The target is 6-phosphogluconolactonase from Streptomyces.

Target sequence: MRFDLVHLGLGPDGHTASLVPRDPVLEVSDRLVALTTPYMGHQRMTLTYPALARAQQVLWLITGADKREPLSRLVAGDRSIPAGRVEAAASLVLADAAAGQGPARVDAQSPARP

Starting minibinder sequence: GEEEKKKILIEFAKDLIKILLGKTEVDEEELGEDVVVLYRINREKRYSPDETAEKIEELLEKYPDIKAEKLPGNRTLFYIN

The predicted pose of the binder on its target:
């Protein structure tokens, strides 16, 4: 099964679909759909990276100030967030003013403060 | 304000998706941050690359607040300030 266009969002933690950080679902390579580990008492179904890689184009719709940091990483091609690992032949990234007005702090990578 | 700009971006996104779908008929989809939408496009119903580019340029004229910038890796950023 192939998709010509996939519409994705971006979470504040850098996730997309339900490909959440540090979940084993990020490593699923043999299925197009998988379940996450439980989050807040629920498992979620998600498209896997192999499924997303079948898309000819990905359209990202990203809004809100809480997306400034992961959007900067996505634009930079940062593969350390789940959204940055999505591979498609072409991508269109749509961002509102709130998401696009963040400080340019991604290179400093303030670090990992869990 | 930011809410009005968000609404403008969403309307631009809807129009852009219609261009990308070409003549392929699909049910209207809800757009949003937590929505994943999958489209299949009949190859014979797609606009050609030149037609798609022309339609996107016309769309940008309709939305003067939307700017486009090329990104590495065959990506394009559309944003509103």
């Amino acid at each position: 099964m192939r998709f010509d266009l996939v519409h994705l969002g971006l979470g504040p933690d850098g996730h997309t679909a339900s490909l959440v950080p540090r979940d084993p679902v990020l490593e699923v390579s043999d299925r197009l759909v998988a379940l996450t580990t439980p989050y807040m008492g629920h498992q979620r179904m998600t498209l896997t990276y192999p499924a997303l890689a079948r898309a000819q184009q990905v359209l990202w719709l990203i809004t809100g100030a809480d997306k400034r940091e992961p959007l900067s990483r996505l634009v930079a091609g940062d593969r350390s967030i789940p959204a940055g690992r999505v591979e498609a032949a072409a991508s269109l990234v749509l961002a509102d003013a709130a998401a696009g007005q963040g400080p340019a702090r991604v290179d400093a990578q303030s670090p990992a403060r869990p | 304000g930011e809410e009005e700009k968000k609404k403008i971006l969403i309307e631009f996104a809807k129009d852009l998706i219609k261009i990308l779908l070409g003549k392929t008929e699909v049910d209207e989809e809800e757009l949003g941050e937590d929505v994943v939408v999958l489209y299949r496009i009949n190859r014979e119903k797609r606009y050609s690359p030149d037609e798609t580019a022309e339609k996107i340029e016309e769309l940008l004229e309709k939305y003067p607040d939307i700017k486009a910038e090329k990104l590495p890796g065959n990506r394009t950023l559309f944003y509103i300030n």

All structures and binding effects here are computed predictions, not experimental measurements.

## Round 1

What is the expected affinity change for a binder carrying p.Leu31Ser and p.Tyr39Leu?

Result: A large decrease, so the starting design stays. Binder loop residue Leu31 originally rests against target His7, while Tyr39, in the first strand, touches target Leu5 and forms backbone hydrogen bonds with Asp4 and Leu5. Both edits shrink a contacting side chain, which may explain the loss, but the variant cannot be placed reliably enough to tell.

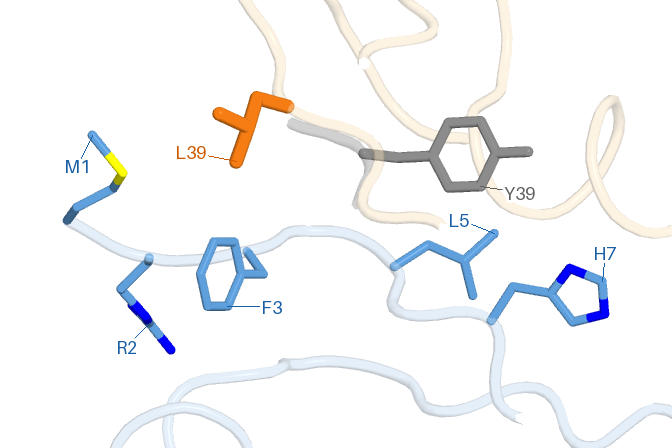
The p.Tyr39Leu edit near target Phe3, Leu5 and His7, with the old side chain gray, the new one orange and target residues blue. In every panel, a dashed line is a polar contact in that particular model; the description keeps to bonds found in a majority of the models.

## Round 2

If we swap in p.Leu9Met and p.Arg40Asn, does the binder hold onto the target any differently?

Result: Yes, it is predicted to lose hold, and both edits are dropped. Leu9, in the binder's first helix, lies against target Leu61, Leu94, Ala95 and Asp96, whereas methionine keeps only Leu94 and Ala95. Binder loop position 40 just grazes target Arg2 and Asp4 either way. Branched leucine may fill its site better, though the edits are not tested separately.

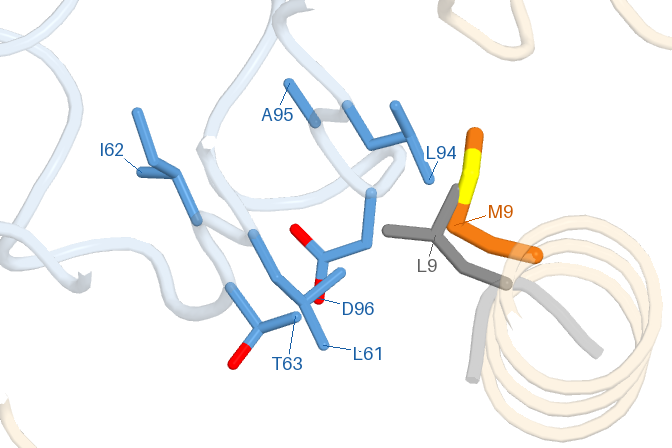
The p.Leu9Met edit beside target Leu61, Leu94, Ala95 and Asp96.

## Round 3

Does p.Leu77Phe weaken the interaction between the binder and the target?

Result: No, the predicted interaction tightens, and this becomes the best design so far. From the binder's third strand, leucine reaches only target Val93. Phenylalanine also reaches target Leu71, Val75 and Ala95. Its broad ring probably covers a hydrophobic patch between the target's helix and strand that leucine leaves partly open.

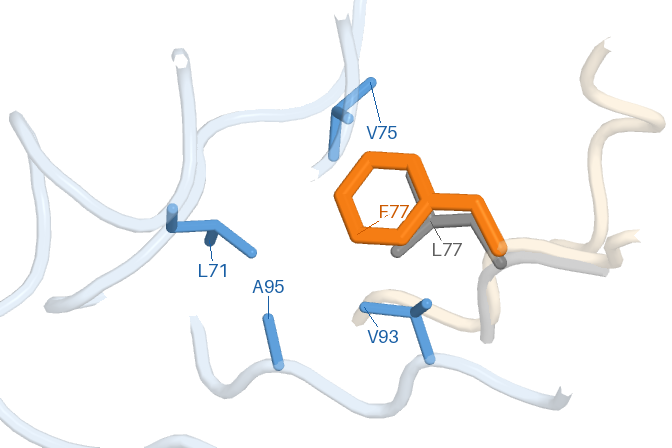
The p.Leu77Phe edit among target Leu71, Val75, Val93 and Ala95.

## Round 4

What is the expected affinity change for the p.Ile80Leu variant?

Result: A large decrease, so Ile80 stays. Either residue in the binder's third strand makes a backbone hydrogen bond to target Ala95 and touches Asp96. Binder Glu2 now approaches the similarly negative target Asp96. That repulsion, or losing isoleucine's preference for strands, may contribute, but the local contacts do not explain the loss.

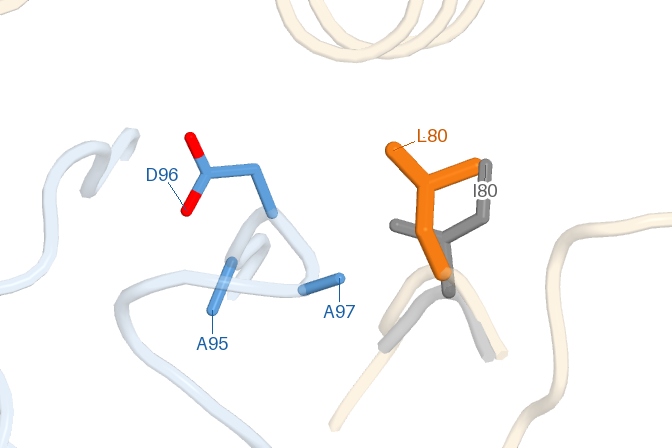
The p.Ile80Leu edit beside target Ala95, Asp96 and Ala97.

## Round 5

If we swap in p.Val37Ile, p.Ile41Val and p.Tyr79Phe, does the binder hold on any differently?

Result: Not really; predicted binding is much as before, and none is kept. Position 37, in the binder's first strand, retains its backbone bond and packing with target His7. Loop residue Val41 still touches target Asp4 and adds a hydrogen bond from its backbone. In the third strand, Phe79 gives up tyrosine's contact with target Gly102 and only brushes Ala95. These conservative edits seem to be tolerated, or to offset one another.

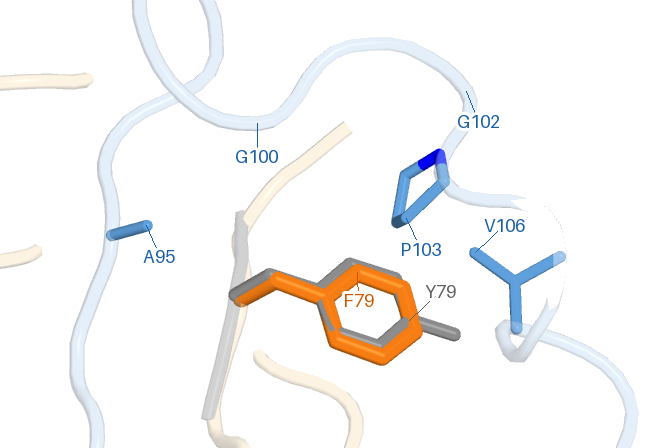
The p.Tyr79Phe edit near target Ala95, Gly100 and Gly102.

## Round 6

Does p.Thr76Trp weaken the interaction?

Result: Yes, it greatly weakens the modelled interaction and is discarded. This third-strand position keeps its backbone bonds to target Ser91 and Val93, and tryptophan adds contact with Leu92. Elsewhere, binder Val37 loses its packing against target His7. The bulky ring may disturb the wider fit, so an added contact need not be a gain.

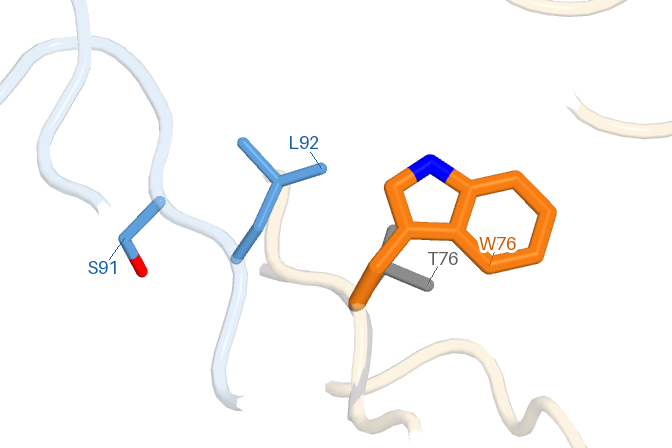
The p.Thr76Trp edit next to target Ser91 and Leu92.

## Round 7

What affinity change is expected from p.Ile17Ala, p.Ile41Trp and p.Arg46Val together?

Result: A large decrease, and all are dropped. Beforehand, Ile17 in the binder's first helix touches target Leu5, while loop residues Ile41 and Arg46 meet target Asp4 through packing and a salt bridge, respectively. The variant has no dependable bound model. Lost hydrophobic contact, crowding by tryptophan and the missing positive charge are all possible causes.

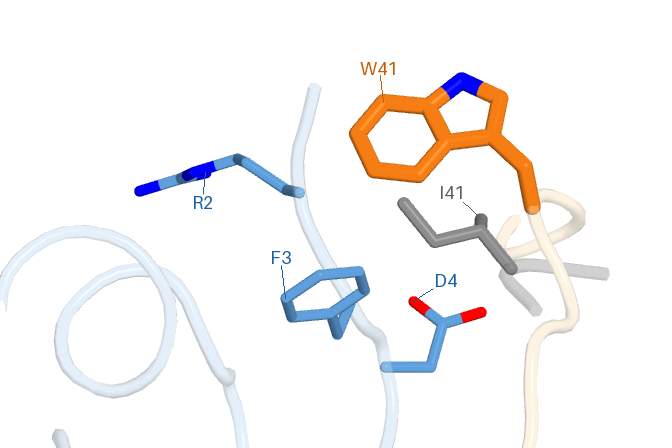
The p.Ile41Trp edit near target Arg2, Phe3 and Asp4.

## Round 8

If we swap in p.Glu2Trp, does the binder hold onto the target any differently?

Result: Yes, its predicted hold is far weaker, so Glu2 stays. At the start of the binder's first helix, both side chains touch target Ala98, and the backbone of binder Glu30 even gains a hydrogen bond to target His7. These contacts leave the loss unexplained.

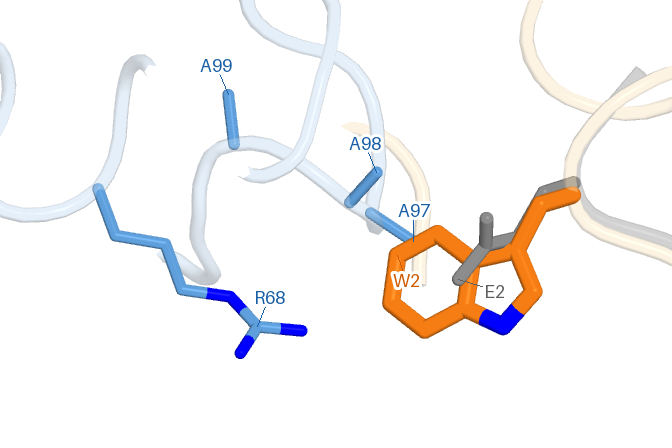
The p.Glu2Trp edit near target Arg68, Ala97, Ala98 and Ala99.

## Round 9

Do p.Glu29Pro, p.Val35Tyr and p.Tyr79Glu weaken the interaction?

Result: No, the computed interaction tightens, and all three join Phe77 in the best design so far. In the binder's loop, Pro29 meets target Leu61, where glutamate has no lasting contact. Val35 only skims target His7, Leu8 and Gly9, but tyrosine lies against them and hydrogen bonds to His7 and the Leu8 backbone. Binder position 79 shifts from target Gly102 to Gly100. A stiffer, better-seated loop is a plausible reason, though no single edit can take the credit.

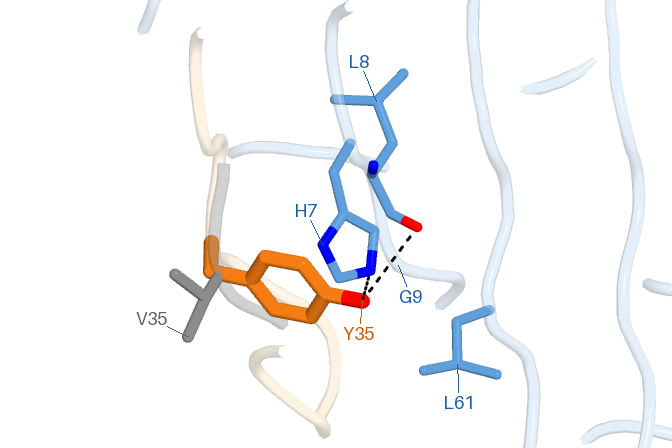
The p.Val35Tyr edit beside target His7, Leu8 and Gly9.

## Round 10

What is the expected affinity change with p.Leu9Phe and p.Phe78Val?

Result: A large decrease, so neither is kept. Binder position 9 trades target Leu61 for Thr63. In the third strand, Val78 preserves the backbone bonds to target Val93 and Ala95 and the contact with Leu94, but no longer reaches Leu92. Enlarging one hydrophobic side chain apparently fails to compensate for shrinking another.

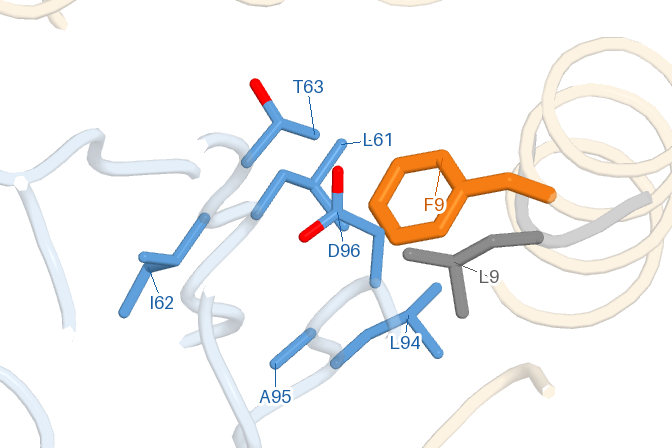
The p.Leu9Phe edit among target Leu61, Thr63, Leu94 and Asp96.

## Round 11

If we swap in p.Val37Tyr, p.Glu79Gln and p.Asn81Tyr, does the binder's hold change?

Result: Not really; it is predicted to be about the same, and the best design so far stands. Binder Tyr37 meets target His7 as valine does, Gln79 adds a hydrogen bond to the backbone of target Gly100, and the binder's last residue still finds no stable partner. Meanwhile, binder Tyr35 loses its hydrogen bonds to target His7 and Leu8, so gains and losses may cancel.

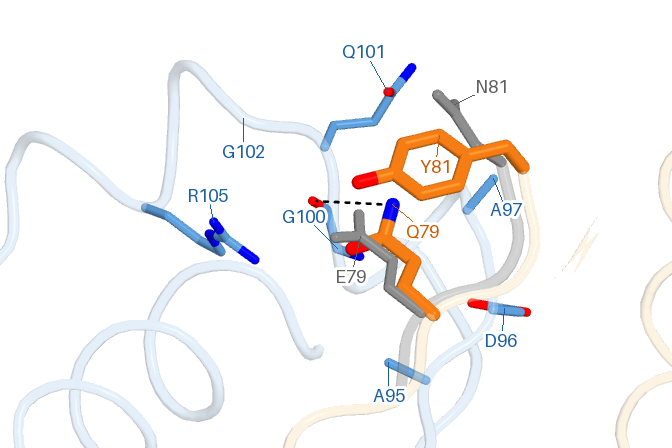
The p.Glu79Gln and p.Asn81Tyr edits near target Ala97, Gly100 and Arg105.

## Round 12

Does p.Lys6Leu weaken the interaction?

Result: No, the predicted interaction is essentially unaffected, and Lys6 stays. Both side chains lean on target Thr63 from the binder's first helix. This suggests that the contact depends more on lysine's hydrocarbon stem than on its charge.

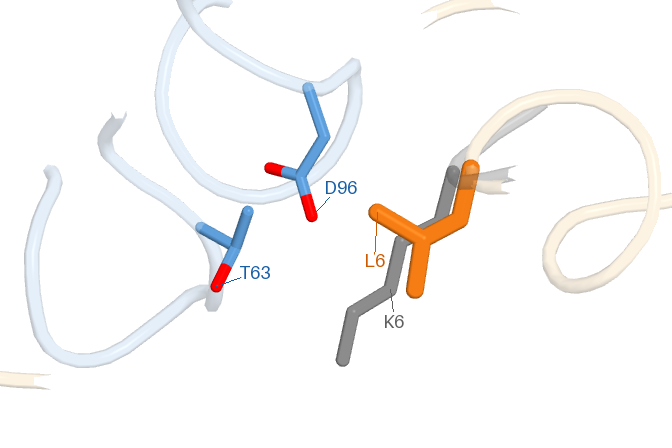
The p.Lys6Leu edit near target Thr63 and Asp96.

## Round 13

What is the expected affinity change for the p.Leu38Gln variant?

Result: A decrease, so Leu38 stays. From the binder's first strand, leucine nestles against target Phe3 and Val6, while glutamine touches Leu47 instead. Binder Tyr35 also loses its grip on target His7. A polar amide probably suits this oily patch poorly, since it must shed water without gaining a hydrogen-bond partner.

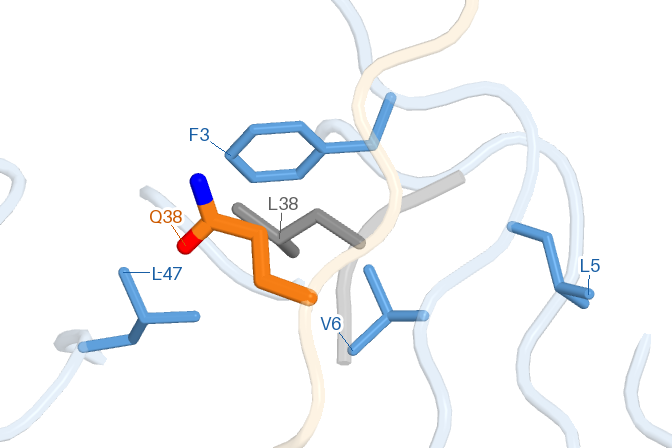
The p.Leu38Gln edit among target Phe3, Val6 and Leu47.

## Round 14

If we swap in p.Leu9Glu, p.Glu30Asp and p.Glu69Lys, does the binder hold on any differently?

Result: Yes, the modelled hold drops sharply, and all are discarded. Binder Glu9 loses leucine's contacts with target Leu61 and Ala95 and brings a negative charge close to Asp96. Binder loop position 30 keeps its backbone bond to target His7, and position 69, in the second strand, has no steady partner either way. Charge in a hydrophobic site is the likeliest cause, although it is not tested alone.

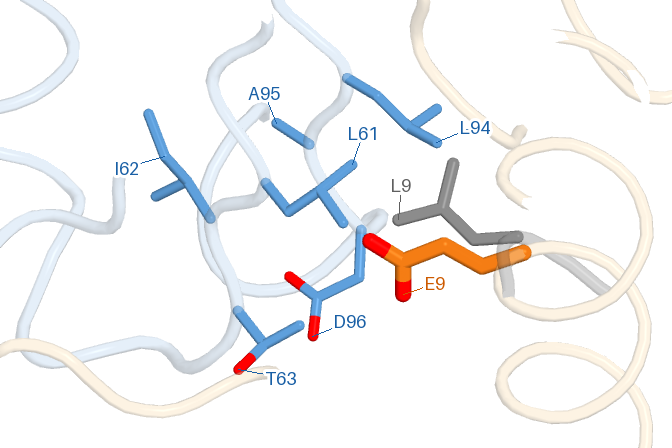
The p.Leu9Glu edit beside target Leu61, Leu94 and Asp96.

## Round 15

Do p.Ile17Ser and p.Arg75Gln weaken the interaction?

Result: No, the predicted interaction tightens, and both enter the best design so far. Binder position 17 exchanges packing against target Leu5 for a hydrogen bond to His7. In the third strand, Arg75 bonds to the backbones of target Leu74 and Val75; glutamine keeps the Val75 bond and also lies against that residue. Binder Leu16, Pro29 and Leu31 gain contacts with target Leu59, His7 and Thr63, respectively, while some other contacts lapse. The smaller side chains may together let the binder settle more comfortably.

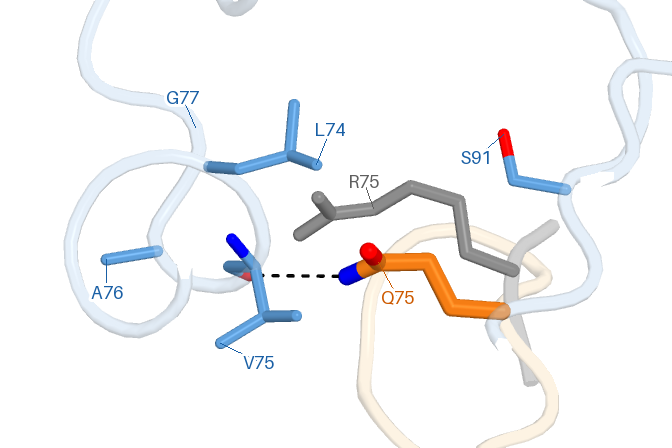
The p.Arg75Gln edit near target Leu74, Val75 and Ser91.

## Round 16

What affinity change is expected from p.Glu30Tyr, p.Glu33Phe and p.Glu69Trp?

Result: A large decrease, so all three glutamates stay. Binder loop residue Glu33 lies along target Leu10, Gly11 and Pro12 and forms a salt bridge with Lys67; phenylalanine touches only Gly11 and His15. Binder Glu69 by now has a salt bridge to target Arg105, which tryptophan reduces to simple packing. Position 30 makes little contact either way. Losing both charge pairs plausibly outweighs what the rings add.

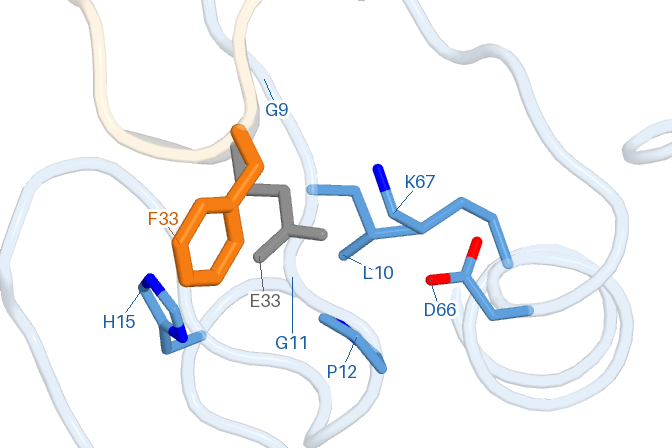
The p.Glu33Phe edit near target Gly11, His15 and Lys67.

## Round 17

If we swap in p.Gln75Ile and p.Phe77Leu, does the binder's hold change?

Result: Yes, it is predicted to loosen, and neither edit is kept. Binder Ile75 still touches target Val75, but its side chain cannot hydrogen bond. Binder Leu77 keeps only target Val93, giving up Leu71, Val75, Ala95 and Gly100. This fits the advantage of phenylalanine in round 3, though the lost bond may matter too.

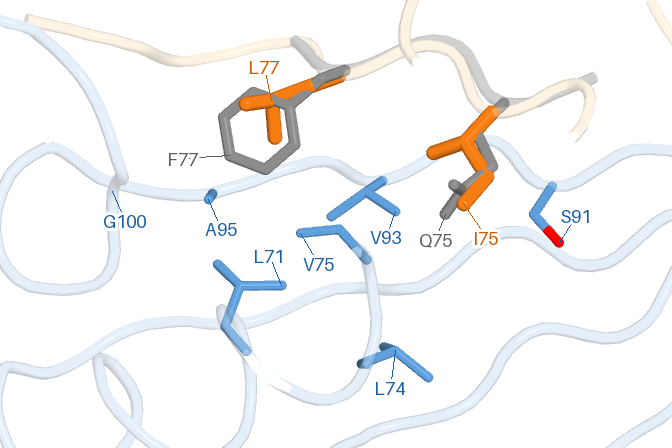
The p.Phe77Leu and p.Gln75Ile edits beside target Leu71, Val75 and Val93.

## Round 18

Do p.Thr76Val and p.Glu79Asp weaken the interaction?

Result: Yes, the computed interaction is far weaker, and both are dropped. Binder Val76 keeps the backbone bond to target Val93 but loses the one to Ser91. The shorter Asp79 leaves target Ala97 and Gly100 for a salt bridge with Arg105. The new charge pair apparently cannot make up for the lost strand pairing and packing.

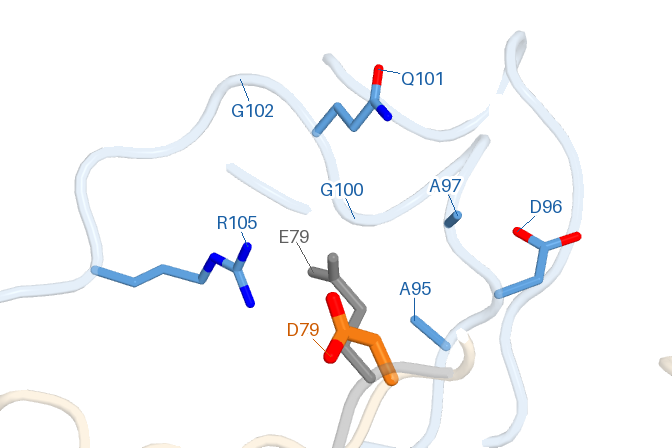
The p.Glu79Asp edit near target Ala97, Gly100 and Arg105.

## What the predictions favor

The best design overall comes from round 15 and is predicted to bind far better than the start. It carries p.Ile17Ser, p.Glu29Pro, p.Val35Tyr, p.Arg75Gln, p.Leu77Phe and p.Tyr79Glu.

Final sequence: GEEEKKKILIEFAKDLSKILLGKTEVDEPELGEDYVVLYRINREKRYSPDETAEKIEELLEKYPDIKAEKLPGNQTFFEIN

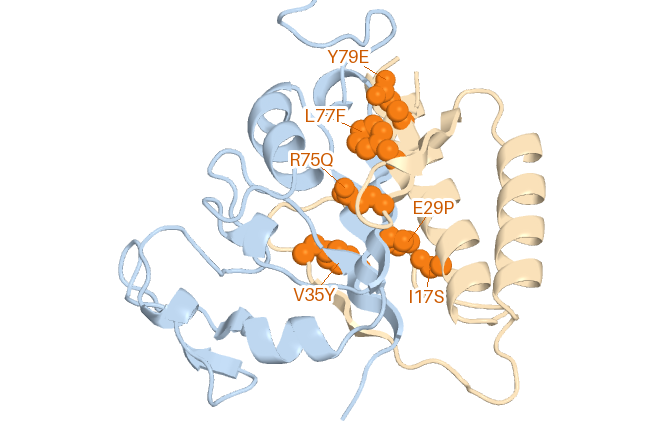
The whole final complex, with the target pale blue, the binder pale orange and side chains that differ from the start as orange spheres.

The predictions favor a binder that pairs its backbone with two target strands: binder positions 37 and 39 with target Asp4, Leu5 and His7, and positions 74, 76, 78 and 80 along target Ser91 to Ala97. Around this frame, they favor well-fitted hydrophobic side chains. The clearest cases are phenylalanine at binder position 77, spanning target Leu71, Val75 and Val93, and leucine at 38, against target Phe3 and Val6. Binder Leu9 and Phe78, beside target Leu94, also appear worth keeping, though they are changed only alongside other residues.

Polar groups are favored where they have partners: binder Ser17 with target His7, Gln75 with the backbone of target Val75, and Glu33 and Glu69 with target Lys67 and Arg105. These preferences rest on combined edits, as do those for binder Pro29 and Tyr35 beside target His7 and for Glu79 beside target Gly100.

The predictions disfavor polar side chains at the hydrophobic sites of binder positions 9 and 38, tryptophan at 2 or 76, and rings in place of the salt-bridging glutamates. Even similar residues can fare much worse in the third strand, so Thr76 and Ile80 are best retained.